Biochemist: The target is bacterial 6,7-dimethyl-8-ribityllumazine synthase: MSKQTNKTFEGKRDGAGLTIAIAVSRFHSAITKKLLESAKSCLMRHDVTEEEIHVAWVSGAFELPQAVHALAQTGRYDGILPLGCVIRGETPHFDYICQAMTMGITKLSLESDIPIVFGVLTTDTLEQAWARAGLESDKGIEAAEALLDLIHVIRAIQSS

The starting binder, our first incumbent, is a nanobody: QVQLVESGGGLVQAGGSLRLSCAASGANIKFSERTWFRQAPGKEREFVAAVNTKTGRTTYLPSVKGRFTISRDNAKNTVYLQMSSLKPEDTAVYYCGGYEKRDSLYYGDDLYWGQGTQVTVSS

The predicted pose of the binder on its target:
């Protein structure tokens, strides 16, 4: 009773009974495979069963919003985790791709009843991407944990 | 046709040192980063070290940081890995790589690999 007197809605990292979709891009596959492995291990560590983790592969980050949309439309998932890696090239191409992909995922997260988080690396260099794919931090773990928290925060809000 | 050729591998006692080198030849490709990966039997290939060819910034796998040093010689288009305080768990085939920046939306080869050189660390 005392923990809830101020209407605080908190998440938790509890994956029991959840079905999760992961949409992952192939471009920079050594990095994105590492992100996927980390995310799956994290979800399983929090009691999502392996059979309830469904993976969809697409070519690049630009295709991630379409894959997420298709997954959301199935109605099968409690949460969707897009994973990917975009590394800056020679021209502003990087900026436009990251912007389009991020806006697409953001739009889906607001229009869908299904929690969706952002697990795509957008870096200036390859070493920055590797640093965030397990060497200094792990975006796959961070995004998986954020997804579990978000699922439960939204459920807490809706049950109030 | 870019060729990456590693050399300097071999058998070494624990605590010992090796220096790997990798020359790039063939097509006139300028790599923005050079890398080392390794693969132990039955395991996935893992990142070991990278160096940015323009800035000289380096990144290391935590388990090798302080023991391994990556360096490059841009004029020779060559990357090196100085390995010291070697442990049996460092036993693997070591691959050098080269990363070429590209403006691409789709999967393609922007990371080039050599054939690998065996490093064996005996206890």
């Amino acid at each position: 009773m005392s923990k809830q007197t101020n209407k605080t809605f908190e998440g938790k990292r509890d994956g029991a009974g959840l079905t999760i979709a992961i949409a992952v891009s192939r471009f920079h596959s050594a990095i994105t495979k590492k992100l996927l492995e980390s995310a799956k291990s994290c979800l399983m560590r929090h009691d999502v069963t392996e059979e309830e983790i469904h993976v969809a592969w697409v070519s690049g980050a630009f295709e991630l919003p379409q894959a997420v949309h298709a997954l959301a439309q199935t109605g099968r998932y409690d949460g969707i985790l897009p994973l990917g890696c975009v590394i800056r090239g020679e021209t502003p191409h990087f900026d436009y791709i990251c912007q389009a992909m991020t806006m697409g995922i953001t739009k889906l997260s607001l229009e869908s009843d299904i929690p969706i988080v952002f697990g795509v690396l957008t870096t200036d260099t390859l070493e920055q991407a590797w640093a965030r794919a397990g060497l200094e931090s792990d975006k796959g773990i961070e995004a998986a944990e954020a997804l579990l928290d978000l699922i439960h925060v939204i459920r807490a809000i809706q049950s109030s | 046709q870019v060729q990456l050729v590693e050399s300097g591998g071999g058998l070494v006692q624990a605590g010992g040192s090796l220096r790997l080198s990798c020359a790039a030849s063939g097509a006139n490709i300028k790599f923005s980063e050079r890398t080392w990966f390794r693969q132990a039997p039955g395991k996935e290939r893992e990142f070991v070290a990278a160096v940015n060819t323009k800035t000289g910034r380096t990144t290391y796998l935590p388990s090798v940081k302080g023991r391994f040093t990556i360096s490059r010689d841009n004029a020779k288009n060559t990357v090196y890995l100085q390995m010291s305080s070697l442990k049996p768990e460092d036993t693997a085939v070591y691959y050098c790589g080269g990363y070429e920046k590209r403006d691409s939306l789709y999967y393609g080869d922007d990371l080039y690999w050599g054939q690998g050189t065996q490093v064996t660390v005996s206890s």

Where do they meet?

Structural biologist: All structures and outcomes here are computed, not measured. Numbering is sequential along each chain, with no antibody scheme. CDR3 lies across the target loops carrying F27, H28 and G89 to T91. CDR1 meets target L126 and E127, while the framework covers target W130 and L135.

Biochemist: What would you expect N52→A + D103→N to do to binding?

Structural biologist: Probably weaken it greatly; no reliable pose emerges. Binder N52 only grazes the target, whereas D103 hydrogen-bonds to target T91 and the E90 backbone. An amide may replace that carboxylate poorly, but neither edit is isolated.

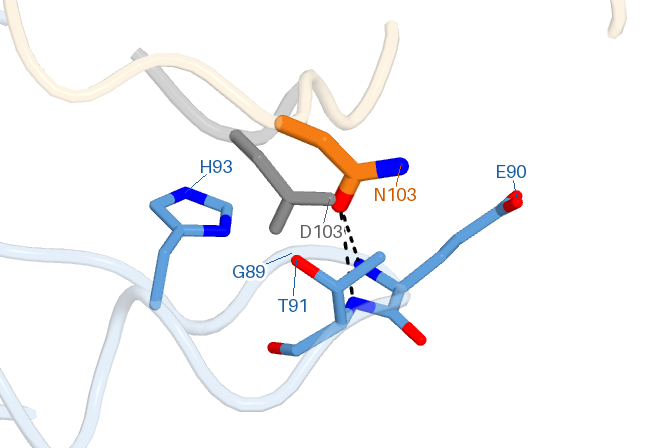
D103→N near target G89, E90, T91 and H93, with the old side chain gray, the new orange and target residues blue. Only one of the repeated predictions is pictured each time, with dashes for its possible hydrogen bonds; the text follows the consensus of the predictions, so the two can differ.

Biochemist: How would Y99→E + Y107→W change the interaction?

Structural biologist: It is predicted to weaken sharply, with no trustworthy placement. Binder Y99 rests against target H28, I87 and L126, a largely nonpolar patch that probably disfavors charge. The bulkier W107 could also contribute.

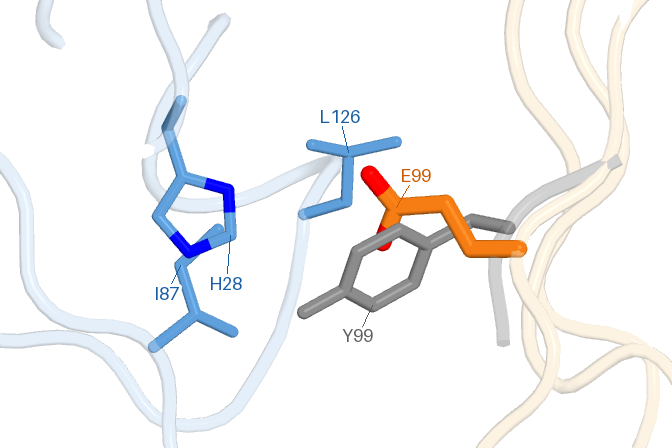
Y99→E, overlaid on the earlier pose, near target H28, I87 and L126.

Biochemist: Is Y99→S worth pursuing?

Structural biologist: No, predicted binding is far worse, and the pose is uncertain. This isolates position 99: serine is presumably too small to cover the patch the ring occupies.

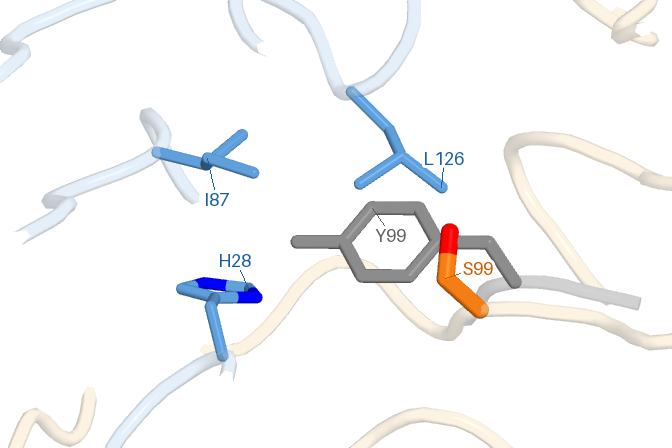
Y99→S beside target H28, I87 and L126.

Biochemist: Should D103→T + G108→A be avoided?

Structural biologist: Yes, modelled binding drops steeply, leaving no convincing pose. Threonine may miss D103's hydrogen bonds to the target loop, though losing flexibility at G108, beside target F27, could also matter.

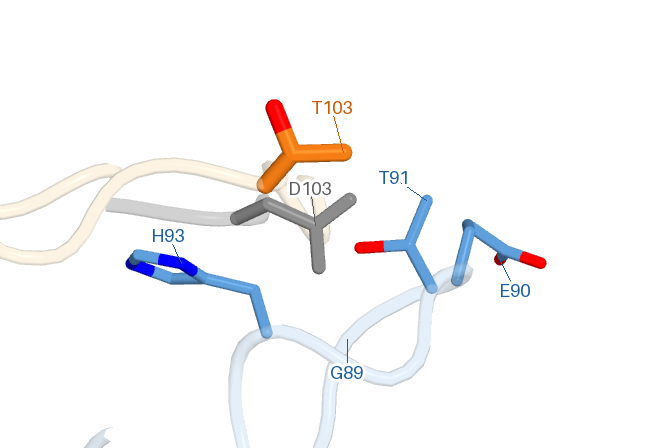
D103→T near target G89, E90, T91 and H93.

Biochemist: What should S104→N + Y107→H do to binding?

Structural biologist: Probably nothing. Binder N104 has less contact with target F27 than serine does, and position 107 still only brushes it. Hydrogen bonds appear elsewhere, to target H93 and E63, without net benefit.

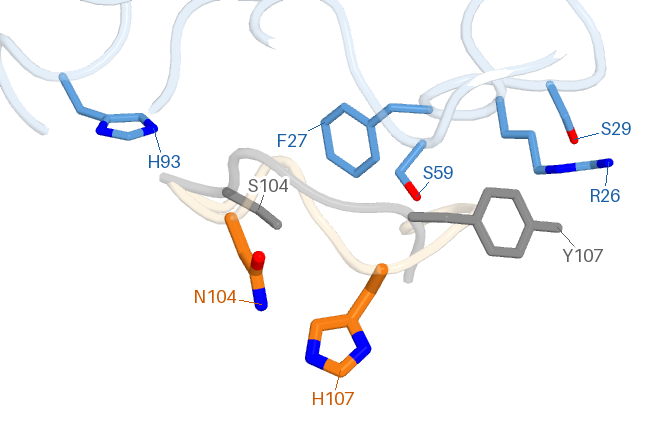
S104→N + Y107→H near target R26, F27, S59 and H93.

Biochemist: How would Y107→P change the interaction?

Structural biologist: Its predicted strength hardly moves. Proline settles against target R26, F27 and S59, where tyrosine merely skims the last two, so closer contact need not bring a gain.

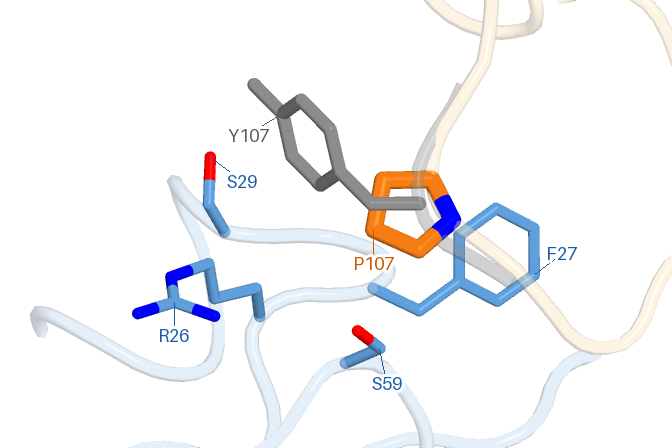
Y107→P beside target R26, F27, S29 and S59.

Biochemist: Is G108→Q worth pursuing?

Structural biologist: Not for binding, which is predicted to be unchanged. Glutamine, like glycine, scarcely reaches target F27. Binder Y107 gains a backbone hydrogen bond to target S59, while binder D110 loses contact with F27, perhaps an even trade.

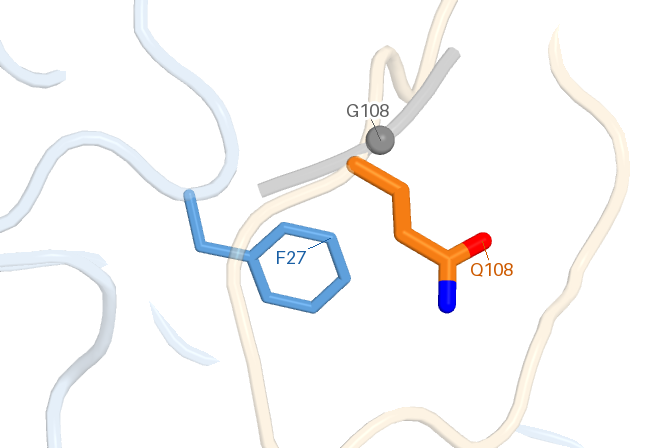
G108→Q beside target F27.

Biochemist: Should E33→W + Y107→R be avoided?

Structural biologist: Yes, computed binding falls sharply, with no dependable pose. Binder E33 accepts hydrogen bonds from the backbone of target L126 and E127, which tryptophan's side chain cannot do. That is a plausible cause, though R107 may share the blame.

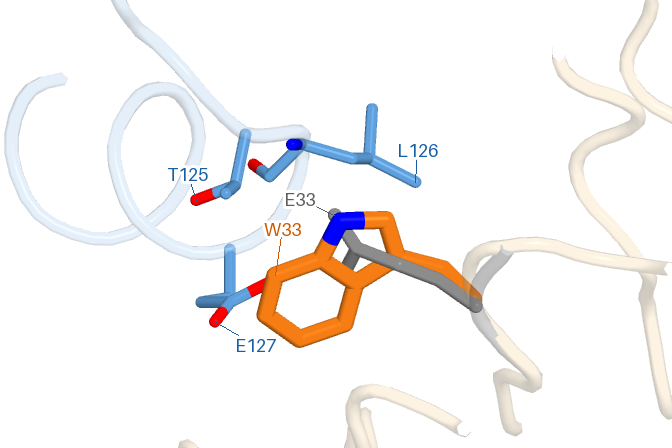
E33→W, overlaid on the earlier pose, near target T125, L126 and E127.

Biochemist: What would you expect from E33→D + K101→R?

Structural biologist: Probably no change in binding. Binder D33 keeps those backbone bonds and no longer crowds the like charge of target E127. R101 hydrogen-bonds to the target backbone at R88 and G89, giving up lysine's bond to target D124. The edits could be neutral or could offset each other.

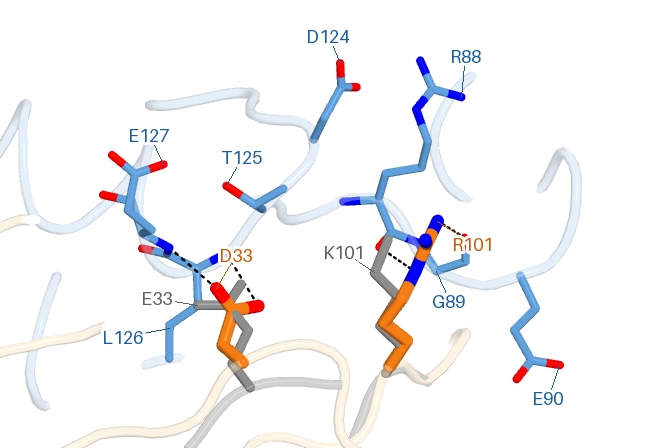
E33→D + K101→R near target R88, G89, D124, L126 and E127.

Biochemist: How would Y106→W change the interaction?

Structural biologist: I would expect similar strength. Tyrosine leans on target E63, while tryptophan only grazes it and target F27, S59 and F62. That packing seems dispensable.

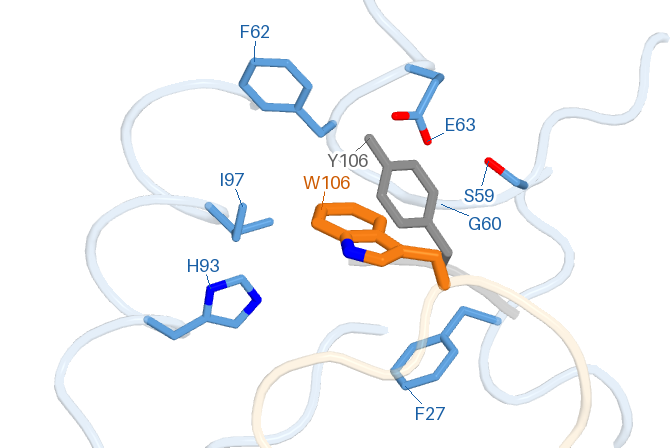
Y106→W among target F27, S59, F62 and E63.

Biochemist: Is L105→I worth pursuing?

Structural biologist: Not for binding; the prediction is level. Isoleucine keeps contact with target I97 and exchanges H93 for F27 and F62. Either aliphatic shape seems to suit this hydrophobic surface.

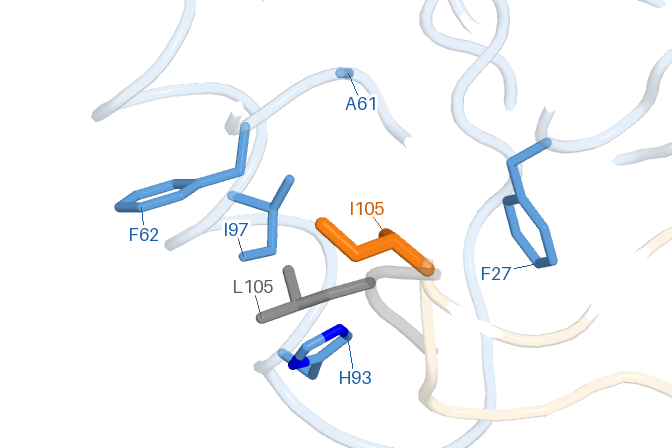
L105→I among target F27, F62, H93 and I97.

Biochemist: Should E33→D alone be avoided?

Structural biologist: No, it greatly boosts predicted binding, and this variant becomes the incumbent. One methylene shorter, aspartate keeps the backbone bonds to target L126 and E127 while apparently easing repulsion from the E127 side chain. CDR2 also gains contacts: A50 and T59 with target E127, and N52 with target T125. So K101→R seems to cancel this benefit in the earlier pair.

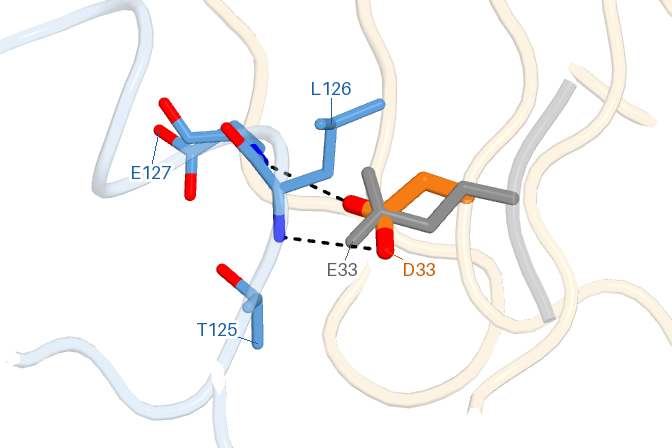
E33→D beside target T125, L126 and E127.

Biochemist: What would Y107→P + L111→Y do to binding, on top of that?

Structural biologist: It is predicted to strengthen it, and both edits join the incumbent. Binder L111 hardly reaches target L126; tyrosine lies against both L126 and H28 and hydrogen-bonds to the latter. P107 meets target R26 and F27. Proline's earlier neutrality points toward Y111, but no variant isolates it.

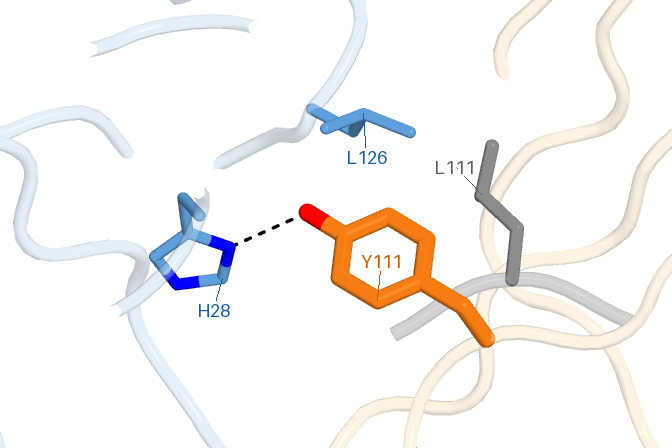
L111→Y beside target H28 and L126.

Biochemist: How would R102→K change the interaction?

Structural biologist: It likely wouldn't. Arginine only brushes target G89 and E90, and lysine keeps the charge without any lasting contact, so there seems little to lose.

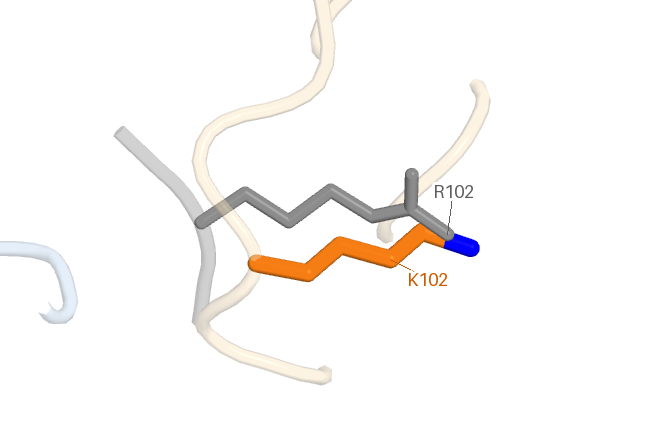
R102→K, with no target residue close enough to draw.

Biochemist: Is T53→L worth pursuing?

Structural biologist: Not for binding, which is modelled as about equal. Neither residue consistently touches the target. Binder D33 loses its bond to the target L126 backbone, without evident cost.

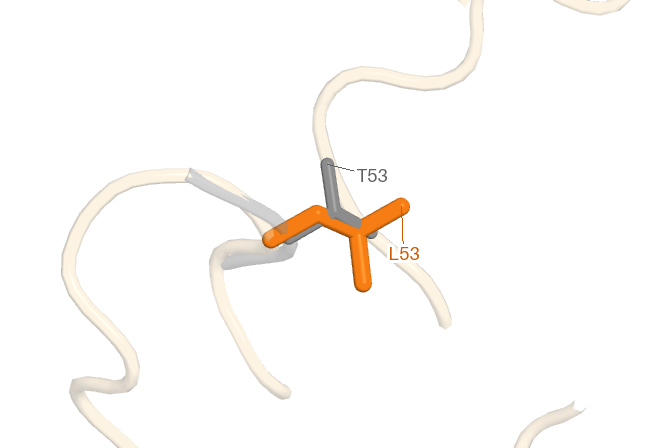
T53→L, with no target residue within drawing range.

Biochemist: Should K101→N + R102→K be avoided?

Structural biologist: Yes, predicted binding drops. In the incumbent, K101 bridges two target loops through the backbones of R88 and D124. Asparagine bonds to target I87 and R88, leaving D124 behind. Binder D103 also loses its bond to target E90, and K102 makes no stable contact.

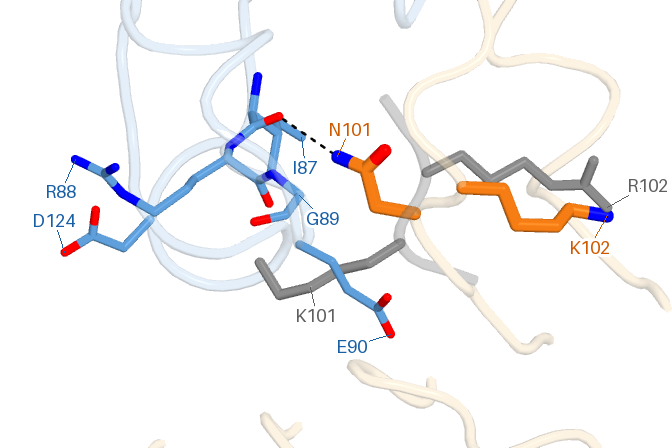
K101→N + R102→K near target I87, R88, G89 and D124.

Biochemist: What would you expect T58→A + R102→K to do?

Structural biologist: Probably nothing. Threonine and alanine both sit at the fringe of target E127 and E136, and K102 again gives up only a glancing contact.

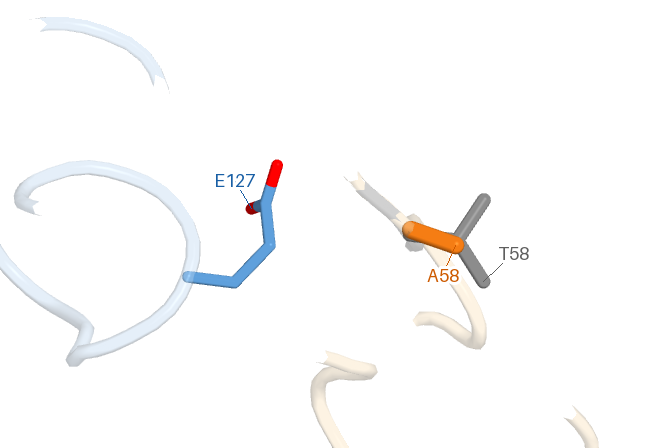
T58→A beside target E127.

Biochemist: How would K101→N alone change the interaction?

Structural biologist: It is predicted to weaken it, even with R102 retained. The bond to target D124 disappears again, and binder Y99 loses contact with target I87. Arginine also misses D124, suggesting that lysine's particular reach matters beyond its charge.

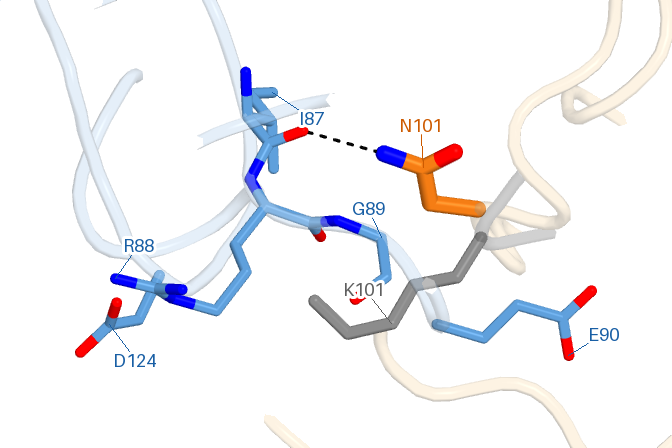
K101→N near target I87, R88, G89 and D124.

Biochemist: Which design is best overall?

Structural biologist: The incumbent carrying E33→D + Y107→P + L111→Y, with a confidently modelled interface and far better predicted binding than the start: QVQLVESGGGLVQAGGSLRLSCAASGANIKFSDRTWFRQAPGKEREFVAAVNTKTGRTTYLPSVKGRFTISRDNAKNTVYLQMSSLKPEDTAVYYCGGYEKRDSLYPGDDYYWGQGTQVTVSS

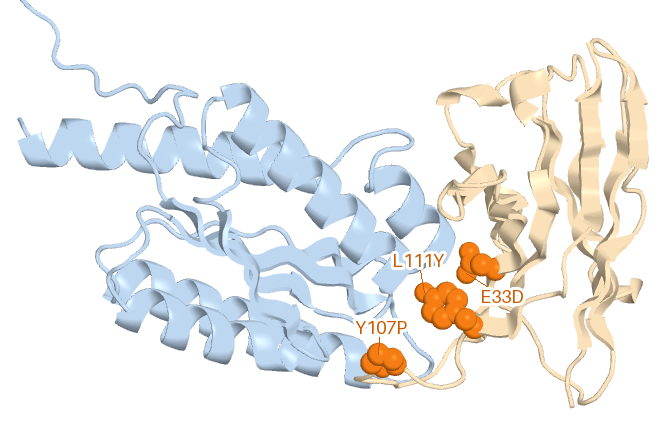
The final complex, with the target pale blue, the binder pale orange and side chains that differ from the start as orange spheres.

Biochemist: So what does this target want from a binder?

Structural biologist: The predictions favor side chains sized to meet its exposed backbone: a short acid at binder position 33 for target L126 and E127, and lysine at 101 to span target R88 and D124. They probably also favor aspartate at 103 for target E90 and T91, though that evidence comes from paired edits.

They favor an aromatic ring at binder 99 against target H28, I87 and L126, and the pairing of Y111 beside it with P107 on target F27. Binder 105 accepts leucine or isoleucine. Framework F37 and F47 cover target W130, but no variant probes them.

Avoid shrinking Y99 or replacing K101, and be wary of charge at 99, bulk at 33 or a neutral residue at 103. The edits tried at peripheral binder positions 53, 58 and 102 offer no predicted gain.